Q: The target is an ester cyclase from a Chloroflexota bacterium.

Target sequence: MSHHDNNLVVEKFYAEWKKGNWQGLGALLADNVVDHNPVPNQKPGKQGMIDGLKEFLQAFPDMQISGALMVCEGDKVFDHGVARATHKGTLTGIPASNRPVEFTYTDMYRIENGKIAEVWHVEDFVTVLQQIGAMPAASGAQPPASQPSTPTGRADKGRSQPGAPS

Starting minibinder sequence: QRRRSKRYRAAERQARQQILDNLAKNADKPYKAYKLYQQYENFDPDDPDPDDPSDPGSDTPPNYRVLVKYFEQQVRYYKEFKRLLKKR

A: All structures and outcomes here are computed predictions, not measurements.

Q: The binder's E12, in helix 1, grazes target V71 and C72. Does E to Q at position 12 impair binding?

A: Yes, predicted binding is impaired, so the parent stays. Q12 hydrogen-bonds to the target backbone at M70 and C72, but the binder shifts and its N22 leaves target T104. The new bonds apparently don't compensate.

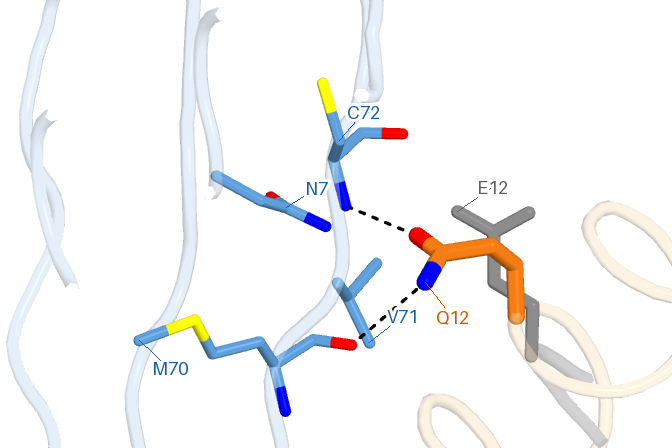
E to Q at position 12 beside target M70, V71 and C72, with the old side chain gray, the new one orange and target residues blue. Dashes in these pictures mark polar contacts in a single prediction; the text follows the consensus of the predictions, so the two can differ.

Q: In helix 2, binder A33 and Y37 both touch target M135, and A33 also meets V126. With A to D at position 33 and Y to F at position 37, will the mutant bind worse?

A: No, it is predicted to bind better and becomes the parent. F37 reaches both V126 and M135, while D33 keeps V126 but sits near the like-charged target D124. Phenylalanine may suit this greasy patch, though neither change can be credited alone.

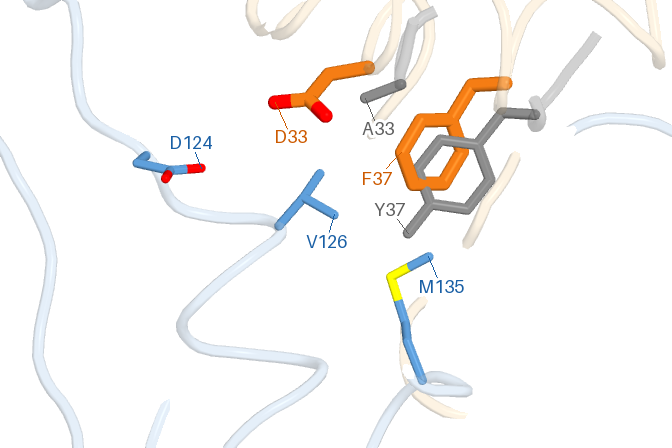
A to D at position 33 and Y to F at position 37, near target D124, V126 and M135.

Q: Binder K29 forms a salt bridge with target D124 and a hydrogen bond with T127. Is K to R at position 29 worse than the parent?

A: Yes, far worse in the prediction, and it is dropped. R29 keeps both polar links but lies less snugly against D124, and the binder shifts. Perhaps its bulkier tip fits poorly.

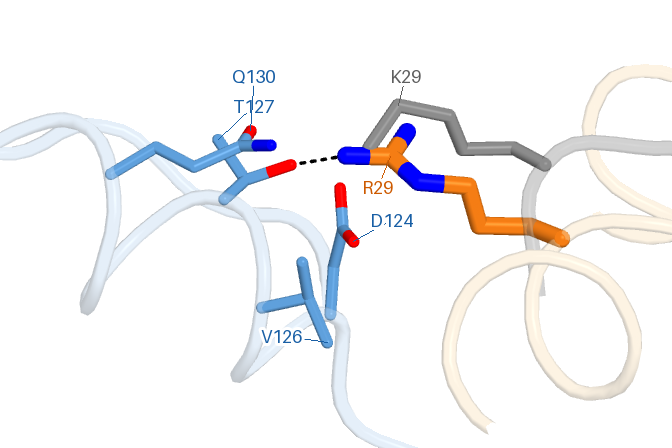
K to R at position 29, near target D124 and T127.

Q: The binder's loop residue S54 has no lasting target contact. What happens with S to N at position 54?

A: Binding probably stays level, and the parent is kept. N54 finds no steady partner either.

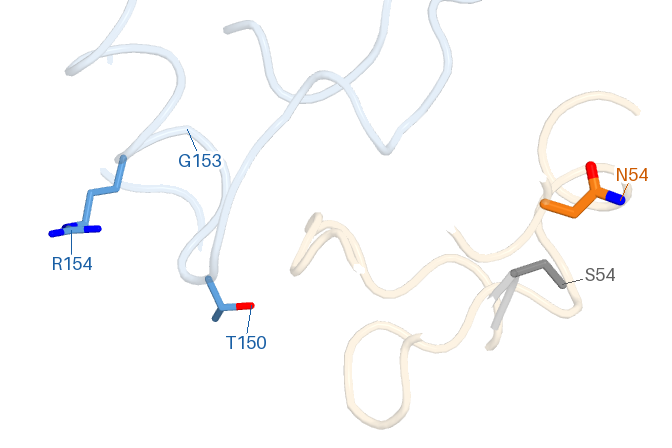
S to N at position 54, with target T150, G153 and R154.

Q: Binder A15, in helix 1, only brushes target L69 and V71. Up, down or flat after A to T at position 15?

A: Up, by prediction, making this the parent. T15 rests against both residues, probably because its branched side chain fills space that alanine leaves on this hydrophobic strand.

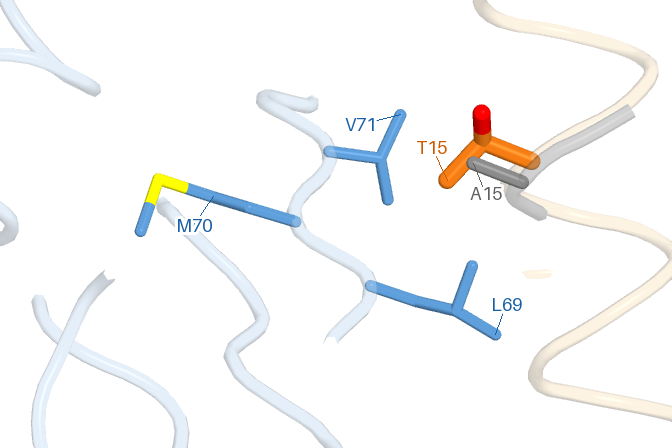
A to T at position 15, beside target L69 and V71.

Q: R3, near the binder's N-terminus, makes no steady contact. Does R to K at position 3 impair binding?

A: No, predicted binding is left intact, and the parent stands. K3 keeps the charge and likewise stays clear of the target.

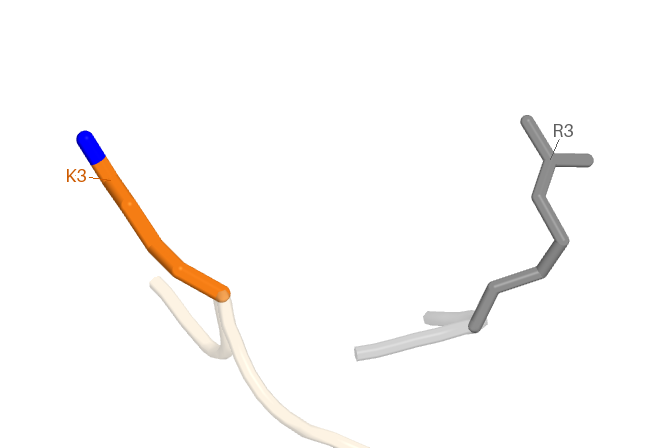
R to K at position 3, with no target residue close enough to draw.

Q: Binder F81, in helix 3, nestles among target F78, T106, D107, M108, W120 and V122. Will F to L at position 81 bind worse?

A: Yes, it is predicted worse and is set aside. L81 retains only F78 and T106, suggesting that leucine is too small for this largely hydrophobic pocket.

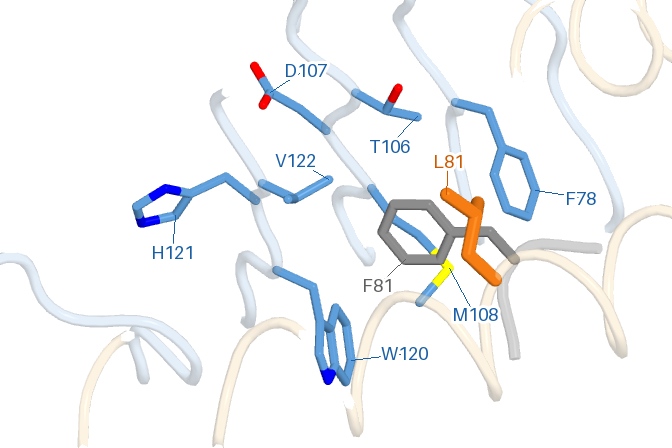
F to L at position 81, among target F78, T106, M108, W120 and V122.

Q: Binder Y70, on the same helix, leans on target N37. Is Y to M at position 70 worse than the parent?

A: Yes, far worse as modelled, so tyrosine stays. M70 meets target P40 instead, and binder Q73 also loses N37. A flexible chain probably cannot brace this loop as the ring does.

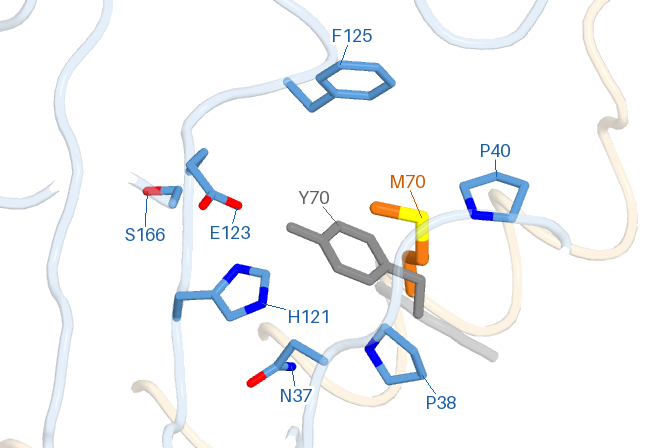
Y to M at position 70, near target N37, P40 and E123.

Q: The binder's C-terminal R88 skims target E73. What happens with R to Y at position 88?

A: Binding probably deteriorates, and the change is discarded. Y88 lies against E73, but the shifted binder brings its own E12 near that acid. Losing a positive charge here may hurt.

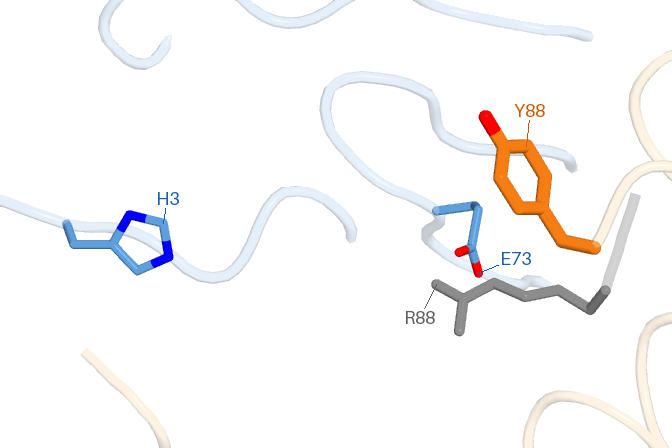
R to Y at position 88, near target H3 and E73.

Q: Binder E12 now hydrogen-bonds to target H3 and touches V71, while F81 fills its pocket. Up, down or flat with E to Q at position 12 plus F to L at position 81?

A: Sharply down in the prediction, so the parent remains. Q12 trades H3 for the backbone of target C72, and L81 again reaches only F78 and T106. Each was unfavorable alone, and their costs may add.

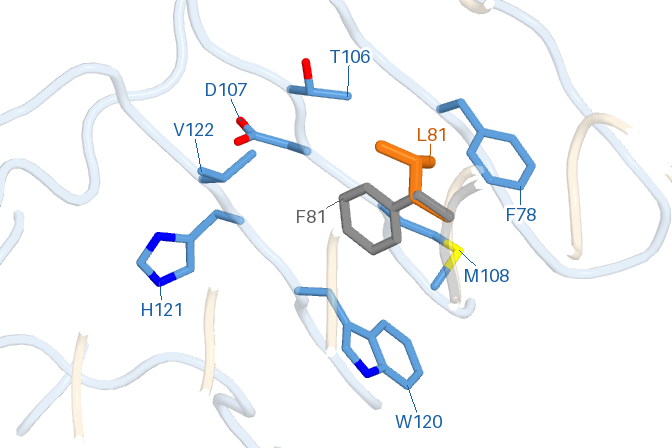
F to L at position 81 in the double mutant, among target F78, T106, M108 and W120.

Q: Binder I19, in helix 1, contacts target L69 and H80. Does I to V at position 19 impair binding?

A: Yes, predicted binding suffers greatly, and isoleucine is kept. V19 has the same partners, but the binder shifts and its F81 loses target D107. The shorter side chain may seat the helix differently, though the contacts hardly explain so large a drop.

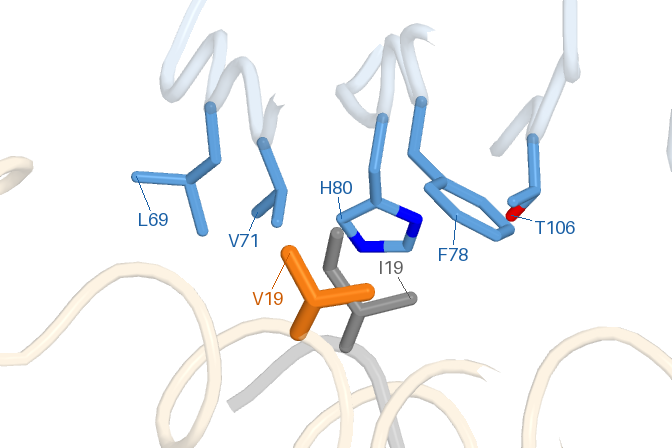
I to V at position 19, near target L69, V71 and H80.

Q: Binder N63, in helix 3, has no stable partner in the parent. Will N to F at position 63 bind worse?

A: Yes, it is expected to be much worse and is not kept. F63 gains no steady contact, and the binder moves. The contacts offer no clear reason.

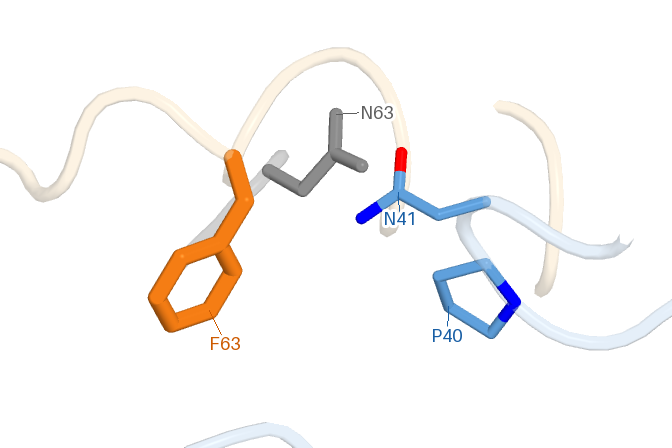
N to F at position 63, near target P40 and N41.

Q: Starting from that same unengaged asparagine, is N to Q at position 63 worse than the parent?

A: No, it is predicted better and becomes the parent. Q63 lightly touches target P40 and T92, while binder F37 gains target L129 and binder Y64 hydrogen-bonds to the backbone of target A134. The benefit may be indirect, with a longer polar side chain settling its neighbors.

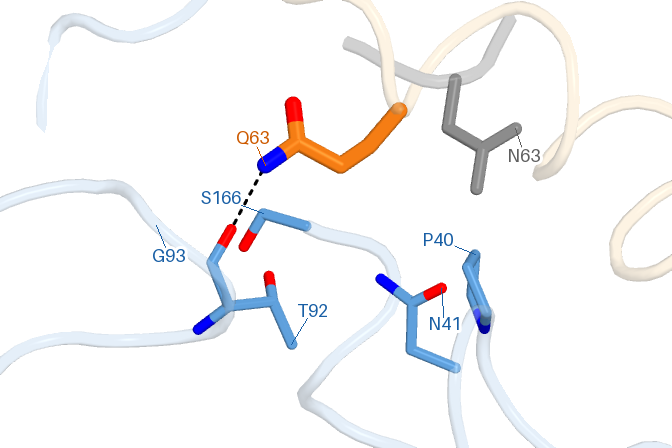
N to Q at position 63, near target P40, N41 and T92.

Q: Binder F71, in helix 3, sits against target F125 and V126. What happens with F to Y at position 71?

A: Binding probably deteriorates, so phenylalanine stays. Y71 hydrogen-bonds to the backbone of both residues but no longer lies against F125, and the recent contacts with target L129 and A134 vanish. The hydroxyl seems to disturb a hydrophobic fit.

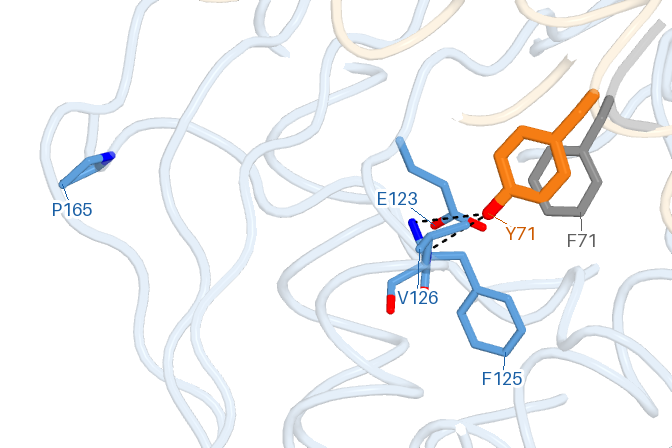
F to Y at position 71, beside target F125 and V126.

Q: Binder E12 still meets target H3 and V71, and binder F71 meets target F125 and V126. Up, down or flat with E to Q at position 12 plus F to Y at position 71?

A: Down, by prediction, and neither is adopted. Q12 again swaps H3 for the C72 backbone, and Y71 keeps only V126. Both changes seem to sacrifice useful contacts.

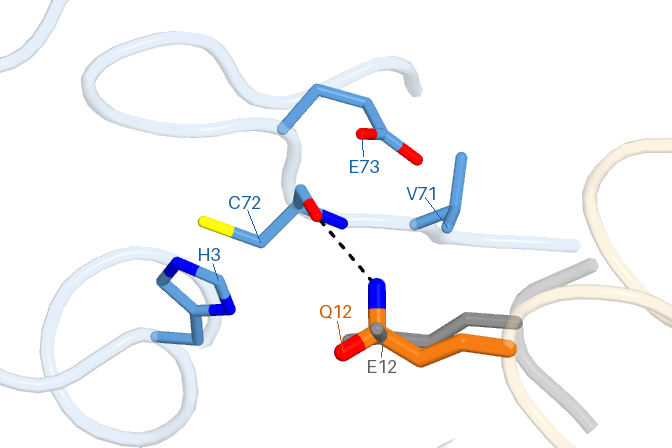
E to Q at position 12 in the double mutant, near target H3, V71 and C72.

Q: Which design is best overall?

A: The one carrying A to T at position 15, A to D at position 33, Y to F at position 37 and N to Q at position 63. It is predicted to bind far better than the start, with a confidently modelled interface.

Final sequence: QRRRSKRYRAAERQTRQQILDNLAKNADKPYKDYKLFQQYENFDPDDPDPDDPSDPGSDTPPQYRVLVKYFEQQVRYYKEFKRLLKKR

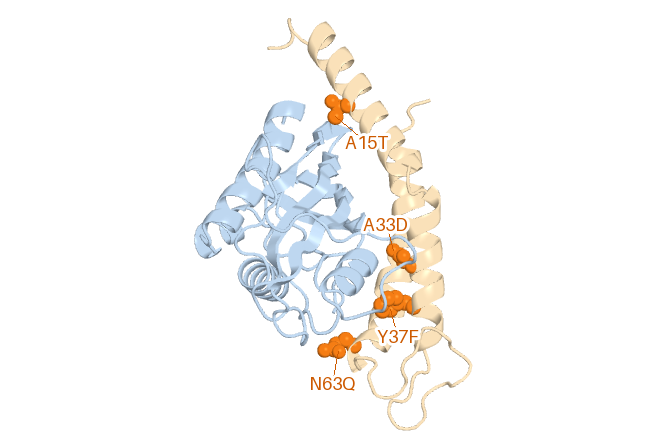
The final complex, with the target pale blue, the binder pale orange and changed side chains as orange spheres.

Q: What does this target want from a binder?

A: The predictions favor aromatics along helix 3: F81 in the pocket around target F78, M108 and W120, Y70 by target N37, and F71 against target F125 and V126. Helix 1 does best with branched T15 and I19 over target L69, V71 and H80, and with glutamate at 12. Helix 2 favors lysine at 29 for target D124, with D33 and F37 supported only as a pair. Position 63 prefers glutamine, and 88 arginine, while 3 and 54 tolerate conservative changes.

The predictions argue against shrinking 19 or 81, methionine at 70, arginine at 29, and rings at 63 or 88. They also warn that new backbone hydrogen bonds, as from Q12 or Y71, need not make up for the fit they disturb.